# Varying a minibinder against SdpR

The target is the transcriptional repressor SdpR from Enterobacterales.

Target sequence: MNENDIFKALADPTRRTIFDKLAAGSMNASALREGLHISQSAMSQHLAVLRNAGLVREAKQGRCVNYQVDPDGLAQIAQWLAKYRAWWPARIDALQTLLKDMDQ

Starting binder: WPDARLFRALVLFRQMASFYGRGMALIRRHRRENPPGERPSARTHRALERLFNRLAAANRAFMEVTA

All structures and outcomes here are computed predictions, with nothing measured in a laboratory.

## F62D

With F62D, the binder is predicted to bind more weakly than the starting design, which remains the incumbent. Phe62, in the binder's second helix, rests against target Leu81 and Arg85. The variant cannot be placed reliably, perhaps because a short, charged aspartate covers that surface poorly.

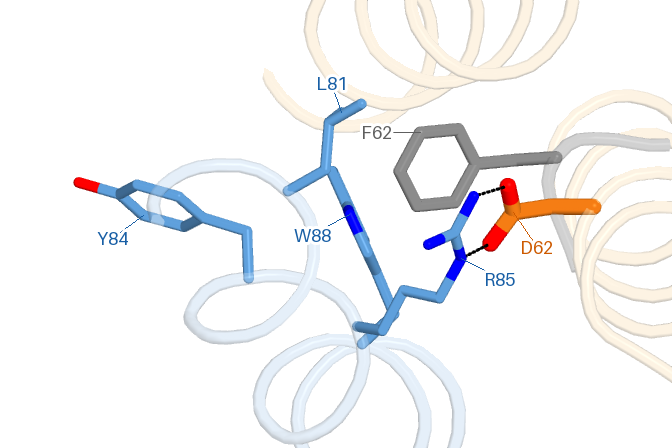
F62D near target Leu81, Tyr84, Arg85 and Trp88, with the old side chain gray, the new one orange and target residues blue. These views use one predicted model apiece and draw its polar contacts as dashes; the discussion ignores those that don't recur across predictions.

## D3Y and I27M

Together, D3Y and I27M leave predicted binding about the same and are not kept. In the first helix, Tyr3 retains the aspartate's contact with target Phe19, shedding both a like-charge pairing and a hydrogen bond with target Asp20. Met27 meets target Leu98 and Met102, as isoleucine does.

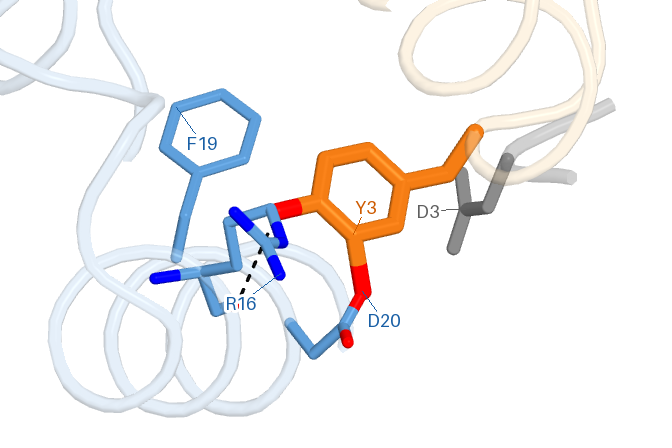
D3Y near target Arg16, Phe19 and Asp20, with the old binder overlaid on the new pose.

## H45M

H45M brings a predicted gain and gives a new incumbent. In the second helix, methionine gives up histidine's hydrogen bond to target Asp103 but still lies against it. Binder Arg39, in the connecting loop, now reaches that aspartate too, so the benefit may be indirect.

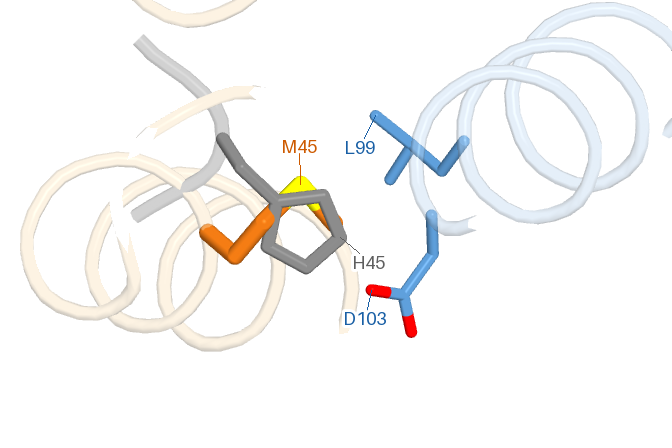
H45M beside target Leu99 and Asp103.

## L55K

The modelled interaction gets much weaker with L55K, and the incumbent stays. Leu55, in the second helix, sits against target Trp88 and Ile92. With lysine, no dependable pose emerges, plausibly because burying a charge on this hydrophobic patch is costly.

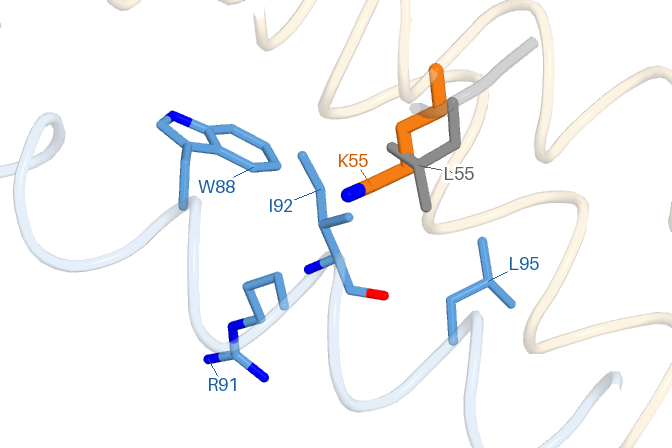
L55K with target Trp88, Arg91, Ile92 and Leu95.

## D3G

D3G is predicted to bind more tightly and is carried forward. Binder Asp3 touches target Phe19 and Ala23 but lies near the similarly negative Asp20. Glycine instead hydrogen-bonds to that aspartate through its backbone, while binder Arg14 gains a salt bridge to target Glu3. The tyrosine variant also removes the charge, without a net gain, so glycine's small size may matter too.

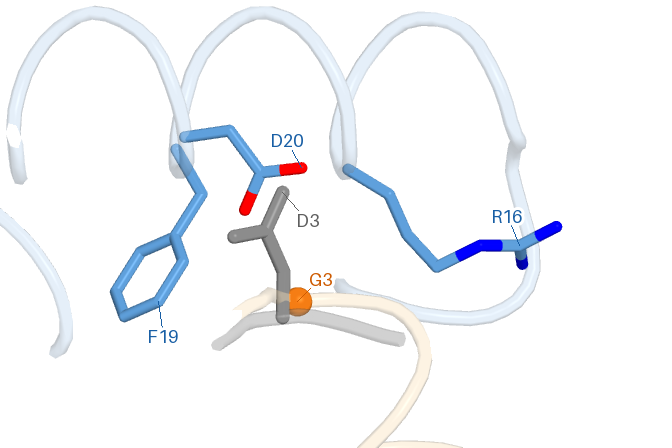
D3G near target Phe19 and Asp20, with the old binder superimposed on the new pose.

## A4D and F13L

The variant with A4D and F13L comes out ahead in the prediction and becomes the incumbent. Where Ala4 only grazes target Arg16, Asp4 forms a salt bridge. Further along the first helix, Leu13 keeps phenylalanine's contact with target Tyr84 but loses Trp80. The charge pairing is an attractive explanation, though neither change is tested alone.

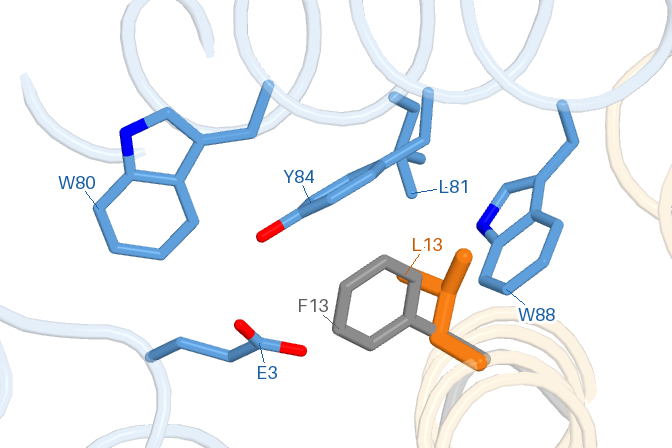
F13L among target Trp80, Leu81, Tyr84 and Trp88.

## F7L and L10F

Combining F7L and L10F gives a predicted loss, so both are dropped. Binder Leu7 meets the same target residues as the ring it replaces: Phe7, Leu10, Ala11 and Arg16. Binder Phe10 keeps target Ile6 and trades target Phe7 for Glu3, Ile77 and Trp80. Touching more residues need not mean fitting better.

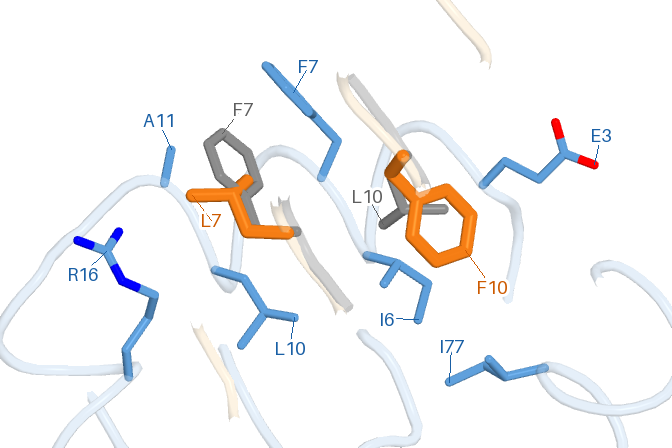
F7L and L10F with target Ile6, Phe7, Leu10, Arg16 and Ile77.

## M16Q and L48I

The M16Q and L48I variant is expected to be a much weaker binder and is set aside. Binder position 16 still touches target Trp88, and position 48 target Leu99, but binder Phe52 loses target Ile92 and Gln96. A polar amide against tryptophan, or isoleucine's branching beside the helix backbone, could be responsible.

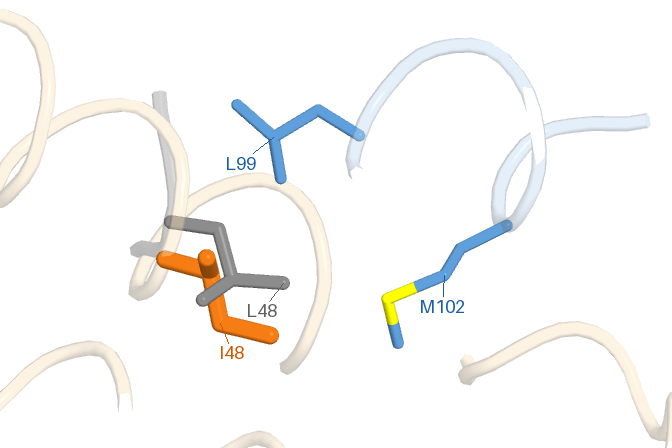
L48I beside target Leu99 and Met102.

## L6I and L55F

Pairing L6I with L55F falls far behind the incumbent in the prediction. Ile6 keeps target Leu10 and Ile77 and adds Phe19. Phe55 stays on target Trp88 and Ile92, while binder Tyr20 shifts from target Leu95 to Arg91. The larger ring may crowd this patch, although either change could carry the cost.

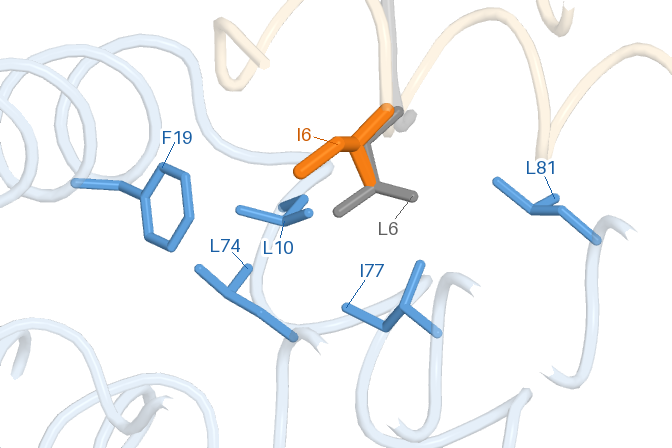
L6I among target Leu10, Phe19 and Ile77.

## D4E and Y20H

Predicted binding is essentially unchanged by D4E with Y20H, and neither is adopted. Glu4 preserves the salt bridge to target Arg16, suggesting that either acid can serve. His20 keeps tyrosine's contact with target Trp88 but loses Leu95, while binder Met24 picks up target Leu98.

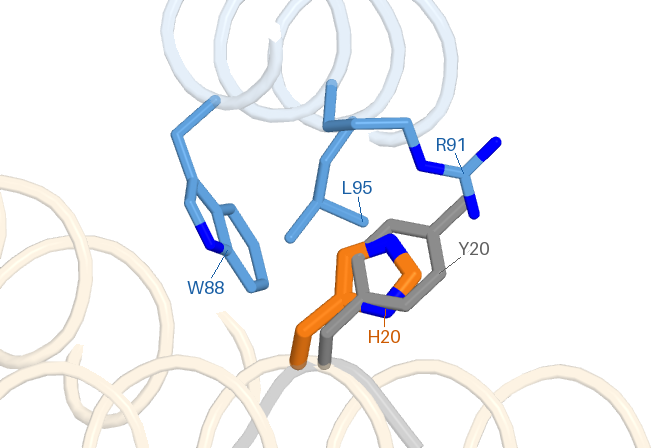
Y20H with target Trp88, Arg91 and Leu95.

## P2L

P2L is predicted to bind more weakly, so proline stays. Pro2 hardly reaches target Asp20, whereas leucine makes a backbone hydrogen bond to it and contacts target Phe19. However, binder Trp1 loses target Leu81 and binder Leu6 loses target Ile77. Proline's rigidity may help position the start of the helix.

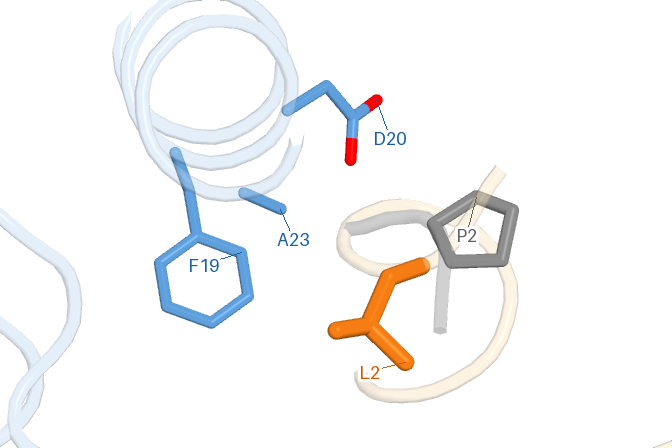
P2L near target Phe19, Asp20 and Ala23.

## R39A and L55M

A large predicted loss follows R39A with L55M, and both are discarded. Ala39 forfeits arginine's salt bridge and hydrogen bond to target Asp103. Met55 keeps target Trp88 and Ile92 and adds Leu95, which binder Tyr20 loses. The missing loop anchor and the altered packing are both plausible causes.

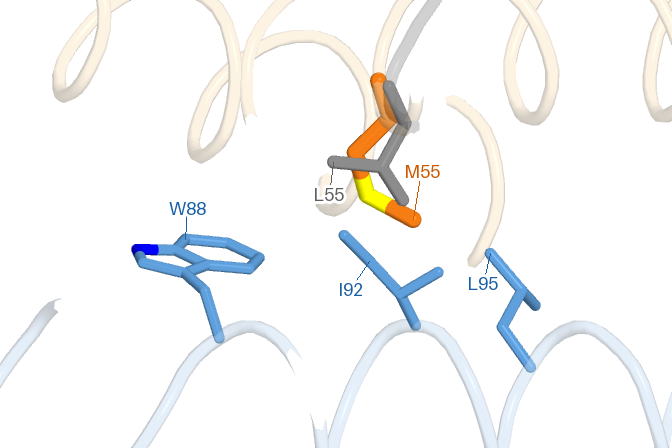
L55M against target Trp88, Ile92 and Leu95.

## R14K and E49W

R14K with E49W comes out about level in the prediction, leaving the incumbent in place. Lys14 stays against target Phe7 but lacks arginine's hydrogen bond to target Asn4. Trp49 replaces a like-charge pairing with target Asp103 by a hydrogen bond, and touches target Gln96, Leu99 and Lys100. The effects may cancel, or both may be small.

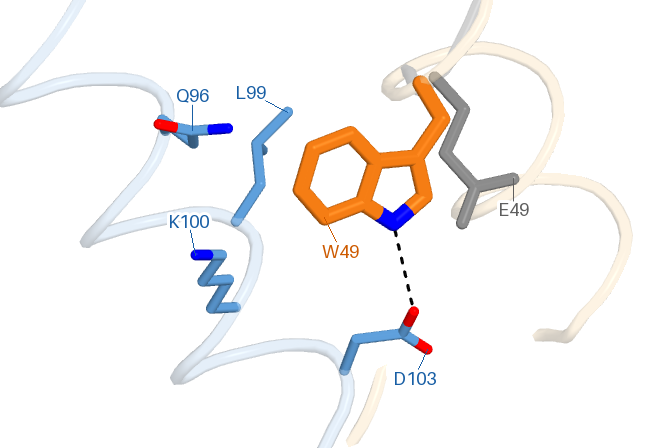
E49W with target Gln96, Leu99, Lys100 and Asp103.

## F7I and L13K

With F7I and L13K, the modelled interaction gets far weaker, and neither is kept. Ile7 loses target Ala11. Lys13 stays by target Tyr84, adding contact with Trp80 and a salt bridge to Glu3 on the target. That bridge may not repay the lost ring or the cost of a charge among aromatic residues.

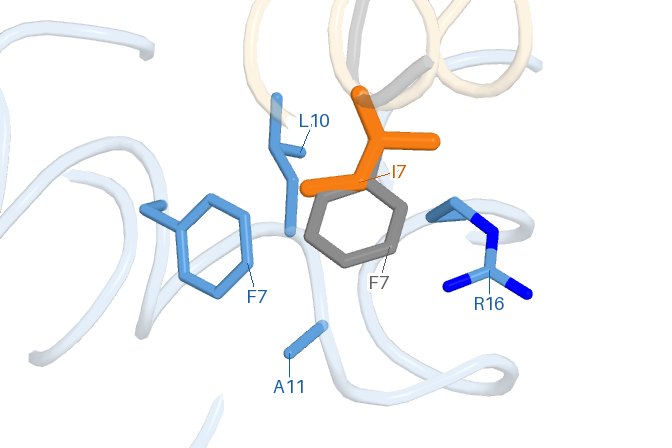
F7I among target Phe7, Leu10, Ala11 and Arg16.

## L55D

L55D is expected to make a far weaker binder, so leucine stays. Aspartate still touches target Trp88 and Ile92, and even hydrogen-bonds to the tryptophan. Since lysine also fares badly, this patch probably disfavors a charge of either sign.

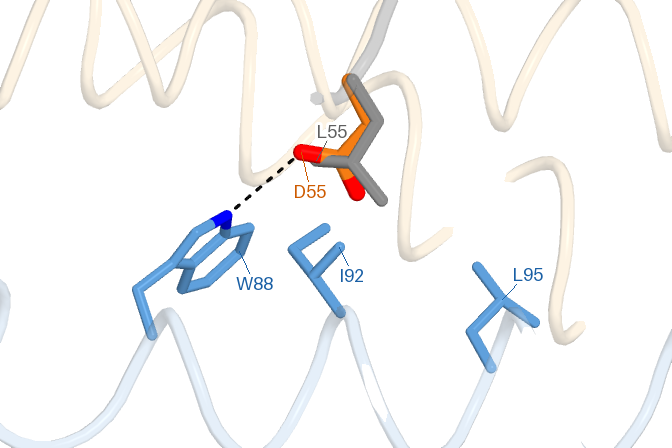
L55D beside target Trp88, Ile92 and Leu95.

## F62M

F62M produces a large predicted loss and is dropped. Phe62 spans target Leu81, Tyr84 and Arg85, whereas methionine merely brushes Leu81, and binder Thr66 loses its packing there too. Together with the aspartate result, this suggests that the site needs a broad ring, beyond hydrophobicity alone.

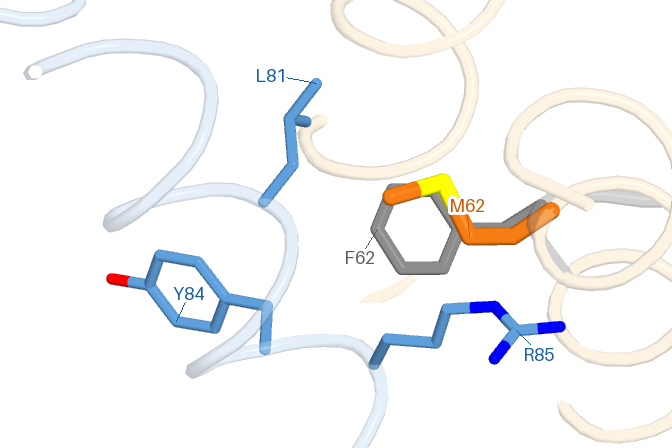
F62M with target Leu81, Tyr84 and Arg85.

## L13M

L13M comes out behind the incumbent in the prediction. Methionine keeps target Tyr84 and adds Trp80, while binder Phe52 loses target Ile92 and Gln96. The local contacts do not explain the result, though the binder may be seated differently.

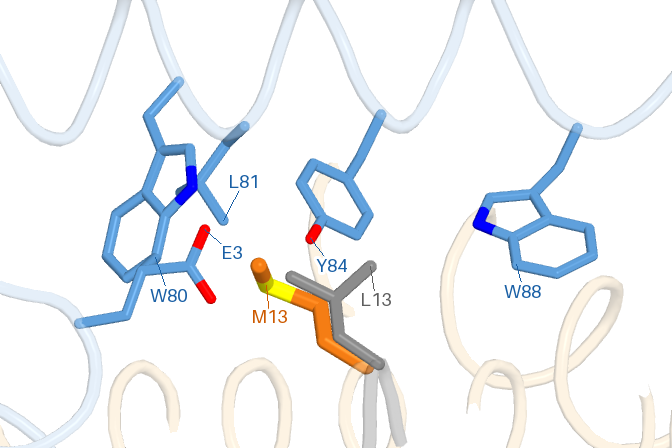
L13M near target Trp80, Leu81 and Tyr84.

## F7L

On its own, F7L is predicted to bind more weakly, so phenylalanine stays. Leucine still meets target Phe7, Leu10, Ala11 and Arg16, so the contacts offer no clear cause. Every variant replacing this ring falls behind, suggesting that it fills the site better than a branched aliphatic group.

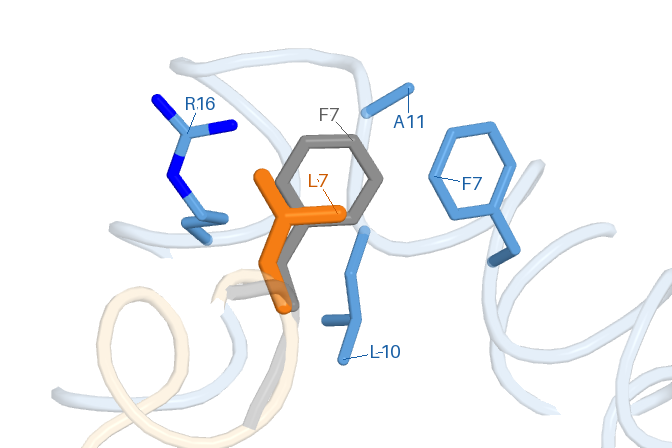
F7L against target Phe7, Leu10, Ala11 and Arg16.

## W1S and G23A

The modelled interaction gets stronger with W1S and G23A, and both are kept. At the binder's tip, Ser1 exchanges tryptophan's contact with target Leu81 for a hydrogen bond to target Asp20. Ala23 skims target Leu95, where glycine has no consistent contact, and may also steady the first helix. Their contributions cannot be separated.

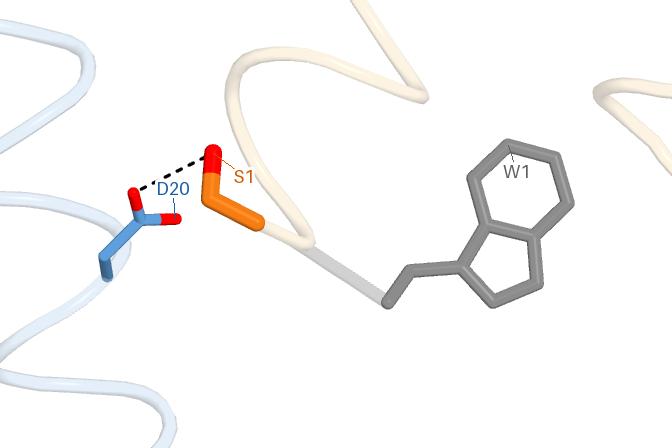
W1S beside target Asp20, with the old binder overlaid on the new pose.

## The resulting design

The best design combines W1S, D3G, A4D, F13L, G23A and H45M. It is predicted to bind far more tightly than the start, with a confidently modelled interface.

Final binder: SPGDRLFRALVLLRQMASFYGRAMALIRRHRRENPPGERPSARTMRALERLFNRLAAANRAFMEVTA

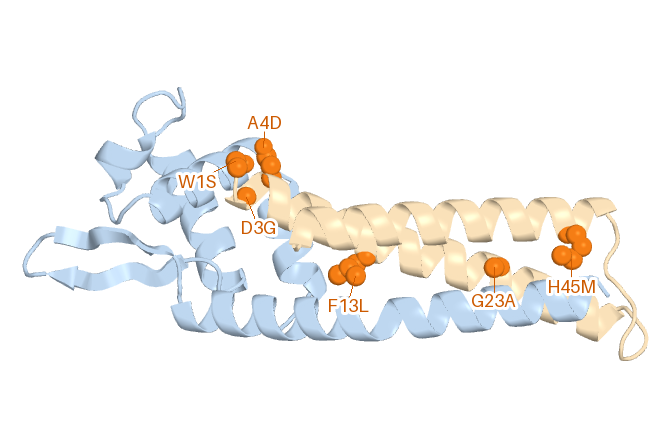
The whole complex, with the target pale blue, the binder pale orange and side chains that differ from the start as orange spheres.

## What SdpR wants from a binder

The predictions favor a closely fitted hydrophobic core: an aromatic ring at binder position 7 against target Phe7 and Leu10, another at 62 against target Leu81, Tyr84 and Arg85, and leucine at 55 against target Trp88 and Ile92. At 13, they prefer leucine to methionine. Paired changes give less direct support for keeping binder Leu6, Met16, Arg39 and Leu48.

At the edges, they favor glycine at 3 beside target Asp20, proline at 2 and methionine at 45. Serine at 1, alanine at 23 and an acid at 4 facing target Arg16 each belong to a favorable pair of changes.

They disfavor charge at 55 or 62, trading the core rings for aliphatic side chains, and probably an acid crowding target Asp20. An extra contact or hydrogen bond is no reason to give up a well-fitted hydrophobic side chain.